User: How can an antibody grip a site crowded with acidic side chains, yet broken up by nonpolar groups and exposed backbone? The target is a DUF3870 domain-containing protein from Clostridia.

Target sequence: MGKVHDLTGVQILNYDKNTIYVTGLAKTSKTDPISDIFSTFFVGVMVNSTDNKIIDFTCNTVSQKTSSFIESIIVGYNLLEDMDEIVSQIERRFLGTAQKALIVALKDAQNKYKMFKESGISS

Starting antibody Fv: VH: EVQLVQSGAEVKKPGESLKISCKGSGYTSTIHRIGWVRQMPGKGLEWMGLIRFSDGKTEYSPSFQGQVTISADKSITTAYLQWSSLKASDTAMYYCARGIFSPHPDDQSWGQGTLVTVSS VL: DIVMTQTPLSSPVTLGQPASISCRSSQSLLYRRGRNQLSWLQQRPGQPPRLLIYEASNRASGVPDRFSGSGAGTDFTLKISRVEAEDVGVYYCMQNLHSPRTFGGGTKVEIK

Co-folded model of the target and the binder:
Amino acid sequence: MGKVHDLTGVQILNYDKNTIYVTGLAKTSKTDPISDIFSTFFVGVMVNSTDNKIIDFTCNTVSQKTSSFIESIIVGYNLLEDMDEIVSQIERRFLGTAQKALIVALKDAQNKYKMFKESGISS
Amino acid sequence: EVQLVQSGAEVKKPGESLKISCKGSGYTSTIHRIGWVRQMPGKGLEWMGLIRFSDGKTEYSPSFQGQVTISADKSITTAYLQWSSLKASDTAMYYCARGIFSPHPDDQSWGQGTLVTVSS
Amino acid sequence: DIVMTQTPLSSPVTLGQPASISCRSSQSLLYRRGRNQLSWLQQRPGQPPRLLIYEASNRASGVPDRFSGSGAGTDFTLKISRVEAEDVGVYYCMQNLHSPRTFGGGTKVEIK
């Protein structure tokens, strides 16, 4: 199962109210003075706030298989505590130019989630 | 290429303290957590708990919570299992392991085991 | 705690013949995306355990293809298609989903 949200409403995945959707960005400047192309890599991580485990994943790729593969290697990890293992999985199994961006974006998501948990909103 | 080497066998009396070790070698940057498993003589395997090297956080089985201390020294890639006061019922083989308690257990190493004998 | 029940307790087999070991968990081990958090371990005499199968059906690196795992939810099976002398030992299932991790009681495979 790839991305489950569709603007057309074809398929909607139901998440319980303990699910937190957290985003992460990697803004890699690939600035060529002749080109206006900037790469921004976006991830969406769905986390169960009661155990902090990743339950779903999405990213801004044109390939559903890419998003589904990354999901397959990170779901089940604890977003707060398992980042070293998540990075290890990505480094070994997700090769290519987006690898570094993915790692940065996931760490950004982790930091946002840490701030949420430190605010004391969830118990 | 990742090896876990445990400290040697121990013969102890009830009430004594003990700290056994599990040291990683080889590609130690791939060692993220170490788990401990007890095997009493002639019995099966029991999960005792684990420790993460990144932040030193531990997870204990309720059966072992407060009975042992799991700790680590990240600088030498070594995990420890420690008793403040041994009991005869602590007589067992103790294994350390990496990889198998991960949500994605695709790489594994086991220590050779440390036999702990506690007798009067 | 999740109770893991293995059968049989002992499985004497003739060399070259198949062996089958069952494991039942007191709760479902199915996690998201169809992933069953059930592992099989082998412990040869005098050796530490080693992982054979993870996520119910995936062979760990270096495990011969005569070992296969199947099942879902609460019921799982380890099969050895042709038992070899080196397969003698005790086999454990382990659930890797809930804390604490728990093992089955073990199944001794021996050559008769």

Advisor: It has to repay the cost of stripping water from the polar groups it covers. Every structure and ranking here comes from computation, with nothing measured. Numbering runs sequentially along each chain, not by an antibody scheme. Each mutant is compared with the incumbent, the best design so far.

User: What does heavy-chain Gly56 to Ser do?

Advisor: Gly56, in CDR-H2, has no lasting contact with the target. The mutant ranks about the same, so the starting design stays. Serine makes no steady contact either, which probably explains the indifference.

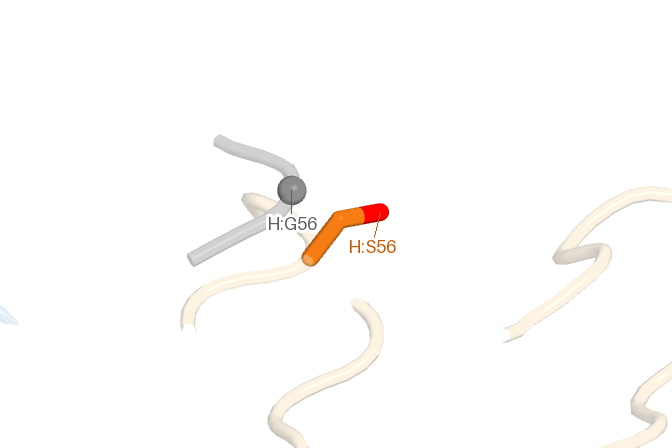
Heavy-chain Gly56 to Ser, with the old residue gray and the new orange; target residues, blue in close-ups, are too distant to appear here. These views use one predicted model apiece and draw its polar contacts as dashes; the text follows the consensus of the predictions, so the two can differ.

User: And light-chain Arg32 to Tyr?

Advisor: This CDR-L1 arginine rests against target Ile55 and hydrogen-bonds to its backbone. Tyrosine ranks better and is carried forward. It keeps the Ile55 contact without the bond, while light-chain Arg35 moves its backbone hydrogen bond from target Val75 to Ser72. With these neighbors, a ring may cover the isoleucine at less cost than a charged group.

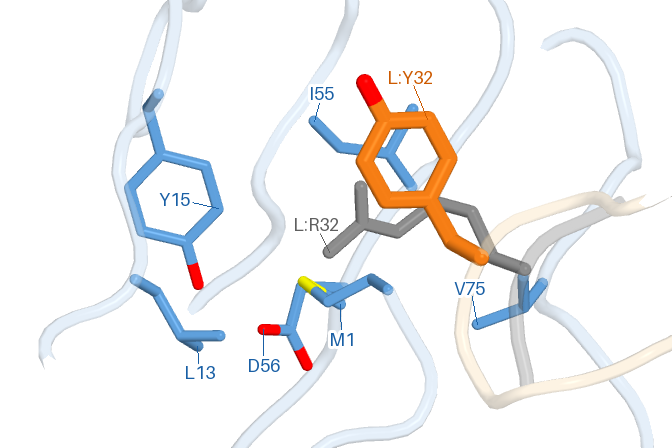
Light-chain Arg32 to Tyr, with target Tyr15, Ile55, Asp56 and Val75.

User: What about heavy-chain His32 to Tyr, Phe101 to His and Asp106 to His together?

Advisor: His32, in CDR-H1, lies against target Asp84, Glu85 and Ser88, hydrogen-bonding to the serine. The other two, in CDR-H3, have no stable target partner in the incumbent. The combination ranks worse and is dropped. Tyr32 keeps all but the Asp84 contact, and neither new histidine engages. Heavy-chain Ser102 loses its bond to target Tyr77, and heavy-chain Arg33 its packing against Glu85. No single substitution can be blamed.

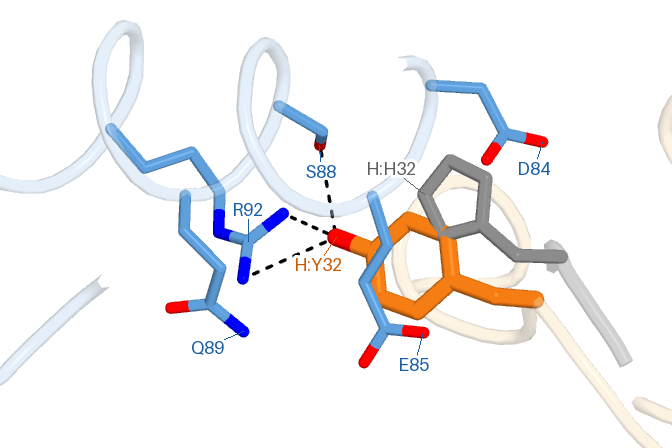
Heavy-chain His32 to Tyr, with target Asp84, Glu85 and Ser88.

User: How does heavy-chain Asp106 to Gln fare alone?

Advisor: Asp106 meets target Gln89 and Arg92 in the starting model, but holds neither in the incumbent. The ranking is essentially unchanged, and aspartate stays. Glutamine finds no partner, suggesting that this charge matters little.

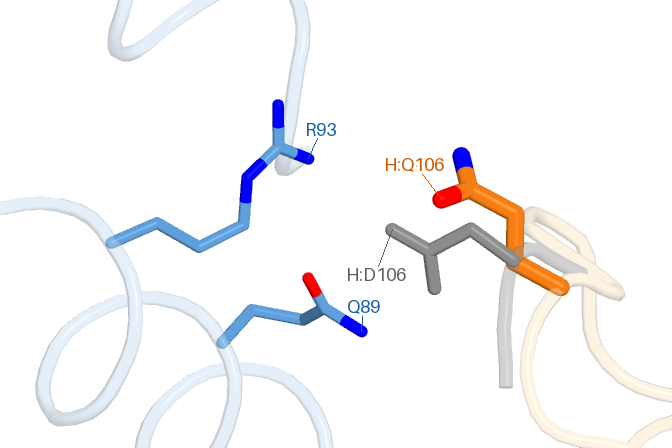
Heavy-chain Asp106 to Gln, with target Gln89 and Arg93.

User: Suppose the substitution is light-chain Tyr31 to Asp?

Advisor: This CDR-L1 ring covers target Val75 and Gly76. With aspartate the design ranks worse, so tyrosine remains. Asp31 makes no steady contact, and the bond from heavy-chain Ser102 to target Tyr77 disappears. A short carboxylate is probably poor cover for a nonpolar patch on an acidic surface.

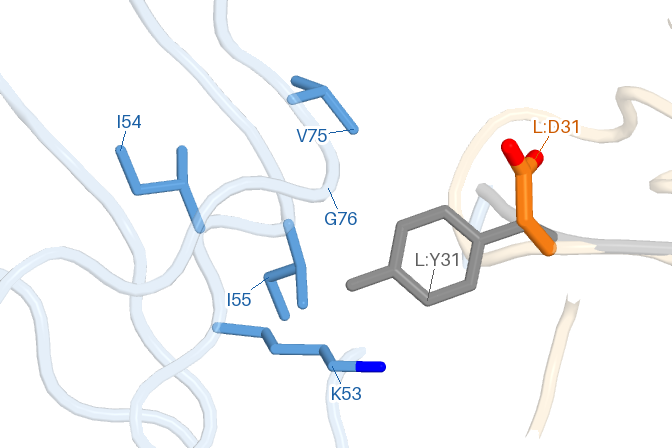
Light-chain Tyr31 to Asp, with target Lys53, Ile55, Val75 and Gly76.

User: What happens with heavy-chain Thr30 to Asn, His32 to Tyr and Gly99 to Ile?

Advisor: Thr30, in CDR-H1, grazes target Ser88, His32 sits against Asp84, Glu85 and Ser88, and Gly99, in CDR-H3, has no regular contact. This mutant ranks far worse and is discarded. It has no reliably predicted placement, so contacts cannot explain the drop. A branched side chain replacing glycine might distort CDR-H3, but that substitution is not isolated.

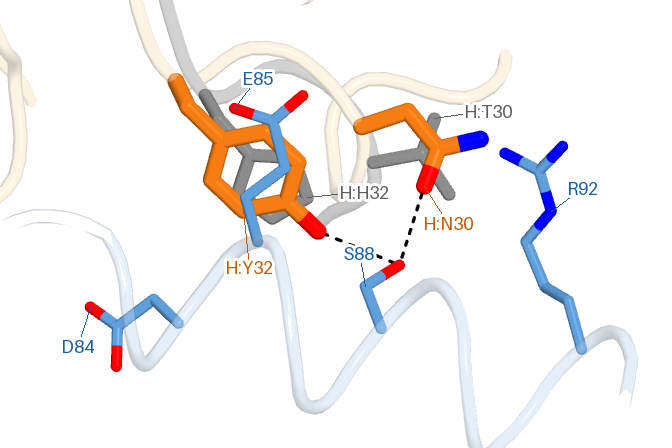
Heavy-chain His32 to Tyr and Thr30 to Asn, with target Asp84, Glu85, Ser88 and Arg92.

User: And heavy-chain Thr30 to Asn and His32 to Tyr with Arg52 to Ser?

Advisor: The first two face the target helix around Ser88, while Arg52, in CDR-H2, forms a salt bridge with target Glu81. The result ranks worse, and the incumbent holds. Asn30 brushes target Ser88 and Arg92, Tyr32 keeps the packing without the hydrogen bond, and Ser52 falls out of contact. Losing a positive charge beside Glu81 is a plausible cause, though the other substitutions may contribute.

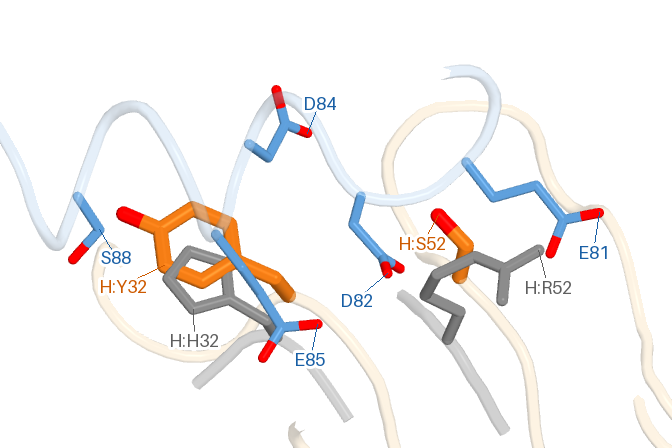
Heavy-chain His32 to Tyr and Arg52 to Ser, with target Glu81, Asp82, Asp84, Glu85 and Ser88.

User: What of heavy-chain Asp55 to Ser?

Advisor: Asp55, in CDR-H2, has no persistent target contact. The mutant ranks better and becomes the incumbent. Ser55 only skims target Glu81, and heavy-chain Arg52 shifts its salt bridge from Glu81 to Asp82. The likely benefit is less repulsion, since like charges repel even without touching.

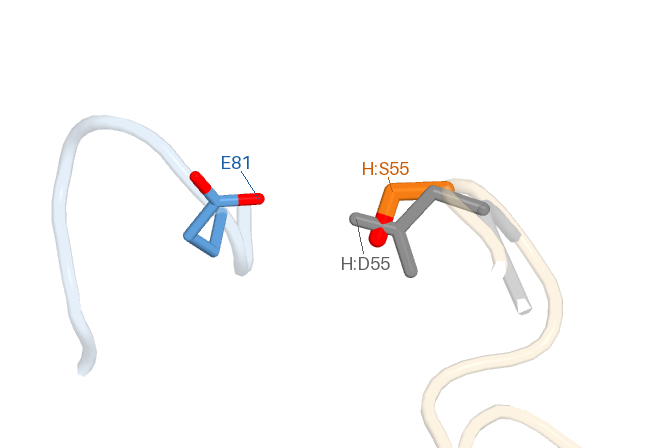
Heavy-chain Asp55 to Ser, with target Glu81.

User: How about heavy-chain Arg33 to Gln and Pro103 to Asp, plus light-chain Arg35 to Gly?

Advisor: Arg33 pairs with target Asp82 and Glu85, Pro103 nestles against Gly76 and Tyr77, and Arg35 bonds to the Val75 backbone. The trio ranks far worse and is set aside. The modelled complex is too uncertain to read contacts from. Removing two positive charges and adding a negative one probably suits this acidic site badly, although the individual costs are unknown.

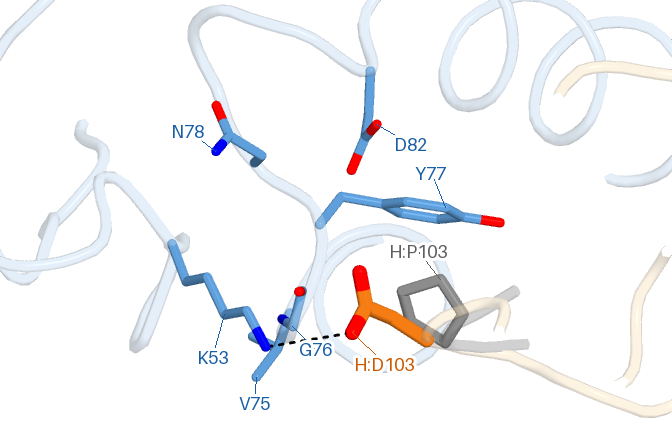
Heavy-chain Pro103 to Asp, with target Gly76, Tyr77 and Asp82.

User: What does light-chain Arg101 to Tyr do?

Advisor: This CDR-L3 arginine has no steady partner on the target. The two designs rank about level, leaving the incumbent in place. Tyrosine also stays unengaged, so positive charge seems dispensable here.

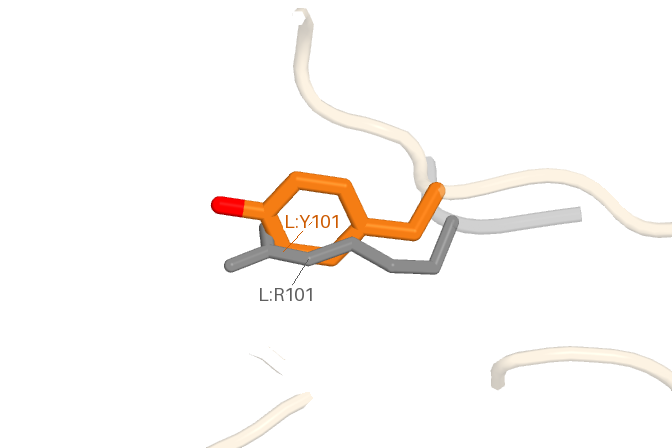
Light-chain Arg101 to Tyr, with no target residue near enough to draw.

User: And light-chain Tyr31 to Leu, Tyr32 to Arg and Arg101 to Tyr together?

Advisor: Tyr31 covers target Val75 and Gly76, Tyr32 leans on Ile55, and Arg101 is unengaged. This mutant ranks better, and all three substitutions are carried forward. Leu31 covers the same patch, and Tyr101 just reaches target Lys53. The restored Arg32 now forms salt bridges with target Asp56 and Glu71 and lies against Val75. Since arginine ranks below tyrosine when its neighbor is Tyr31, the smaller leucine may let it settle differently, but the gain belongs to the set.

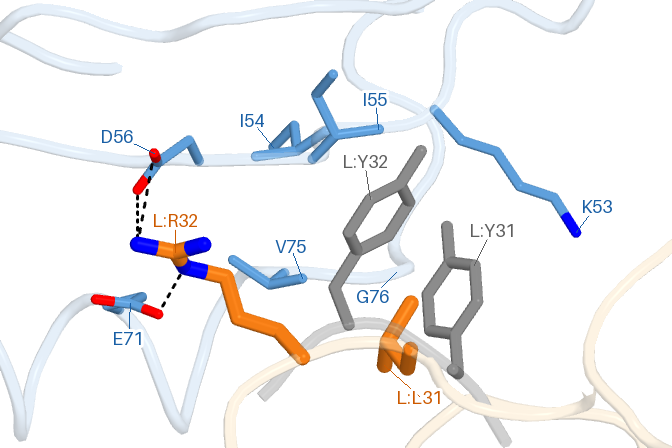
Light-chain Tyr32 to Arg and Tyr31 to Leu, with target Ile55, Asp56, Glu71, Val75 and Gly76.

User: What about heavy-chain His32 to Tyr by itself?

Advisor: Here His32 hydrogen-bonds to target Asp84 and touches Glu85. The ranking hardly moves, and histidine stays. Tyrosine spreads over Asp84, Glu85 and Ser88 and bonds to Ser88 instead, apparently an even trade. This hints that its companion substitutions account for the earlier losses, though the background differs.

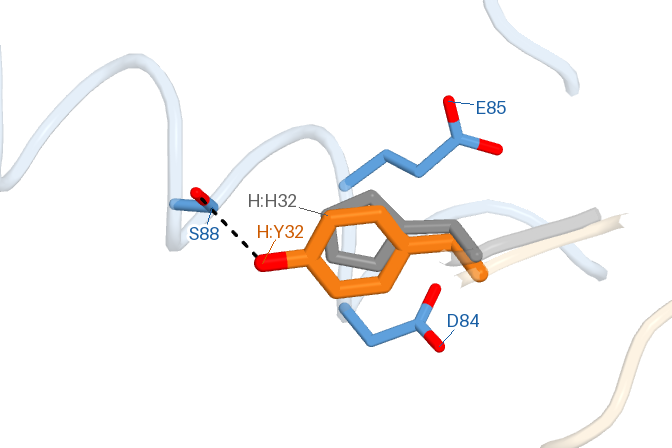
Heavy-chain His32 to Tyr, beside target Asp84, Glu85 and Ser88.

User: How do heavy-chain Ser54 to Asn and Pro103 to Trp fare with light-chain Arg32 to Lys?

Advisor: Ser54 touches target Asp84, Pro103 fits against Gly76 and Tyr77, and Arg32 bridges Asp56 and Glu71. The mutant ranks worse and is not kept. Yet Asn54 adds a hydrogen bond to Asp84, Trp103 adds contact with target Lys53 and a bond to the Gly76 backbone, and Lys32 retains both salt bridges. Heavy-chain His104 does lose its bond to the target Ser72 backbone, perhaps displaced by the bulky tryptophan, but the contacts do not clearly explain the result.

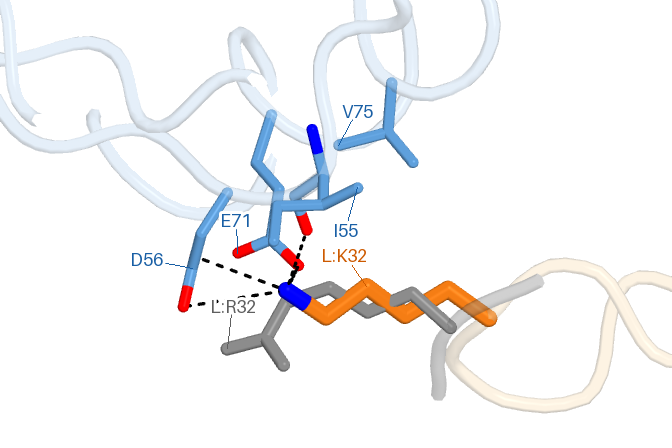
Light-chain Arg32 to Lys, with target Ile55, Asp56, Glu71 and Val75.

User: And light-chain Arg32 to Asn?

Advisor: Arg32 has those two salt bridges and rests on target Val75. Asparagine ranks about equally, so arginine stays. Asn32 hydrogen-bonds to target Glu71 and still touches Val75, whose backbone gains a bond from light-chain Arg35. These neutral interactions may offset the lost ion pairs.

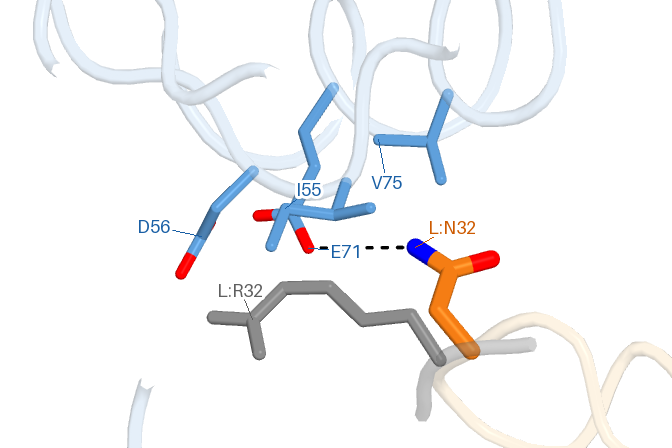
Light-chain Arg32 to Asn, with target Ile55, Asp56, Glu71 and Val75.

User: What happens with heavy-chain Ser54 to Phe?

Advisor: Ser54, in CDR-H2, sits against target Asp84. The mutant ranks much like the incumbent and is not adopted. Phenylalanine touches the same residue, and a carboxylate probably offers its ring little to gain.

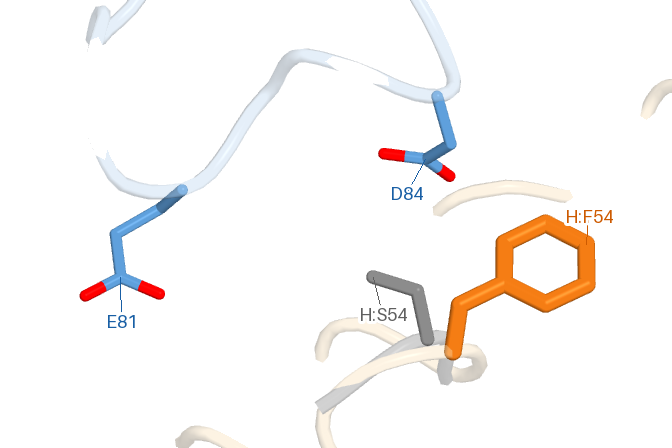
Heavy-chain Ser54 to Phe, with target Glu81 and Asp84.

User: Which design is best overall?

Advisor: The one carrying heavy-chain Asp55 to Ser with light-chain Tyr31 to Leu and Arg101 to Tyr. It ranks far better than the start, and its interface is confidently predicted.

Its sequence: VH: EVQLVQSGAEVKKPGESLKISCKGSGYTSTIHRIGWVRQMPGKGLEWMGLIRFSSGKTEYSPSFQGQVTISADKSITTAYLQWSSLKASDTAMYYCARGIFSPHPDDQSWGQGTLVTVSS VL: DIVMTQTPLSSPVTLGQPASISCRSSQSLLLRRGRNQLSWLQQRPGQPPRLLIYEASNRASGVPDRFSGSGAGTDFTLKISRVEAEDVGVYYCMQNLHSPYTFGGGTKVEIK

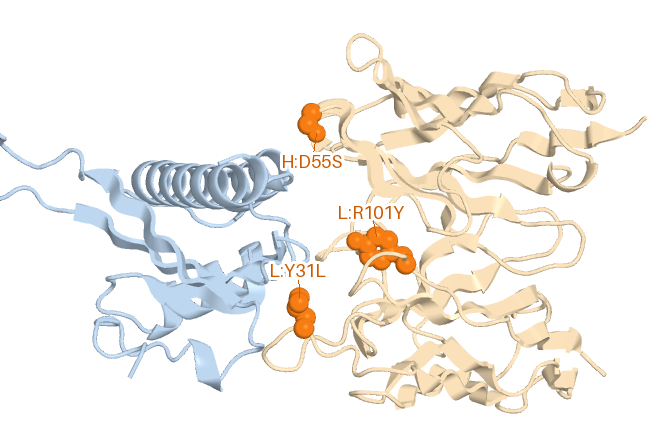
The final complex, with the target pale blue, the binder pale orange and side chains differing from the start as orange spheres.

User: So what does this target want from a binder?

Advisor: The predictions favor positive side chains facing target Glu81, Asp82 and Glu85, supplied by heavy-chain Arg33, Arg52 and Lys57, with neutral serine preferred to aspartate at heavy-chain position 55. Around the target's Val75 to Tyr77 loop, they favor nonpolar cover from light-chain position 31, leucine or tyrosine, and from heavy-chain Pro103. Heavy-chain His104 and light-chain Arg35 hydrogen-bond to nearby backbone.

Light-chain Arg32 and Arg33 meet the acidic patch around target Glu71, although asparagine serves about as well at 32. Heavy-chain position 32 accepts histidine or tyrosine, and 54 serine or phenylalanine.

The rankings argue against aspartate at light-chain 31. Less certainly, because the evidence comes from combined substitutions, they discourage removing heavy-chain Arg33 or Arg52 or light-chain Arg35, and replacing heavy-chain Gly99 or Pro103. Extra contacts alone do not ensure stronger predicted binding.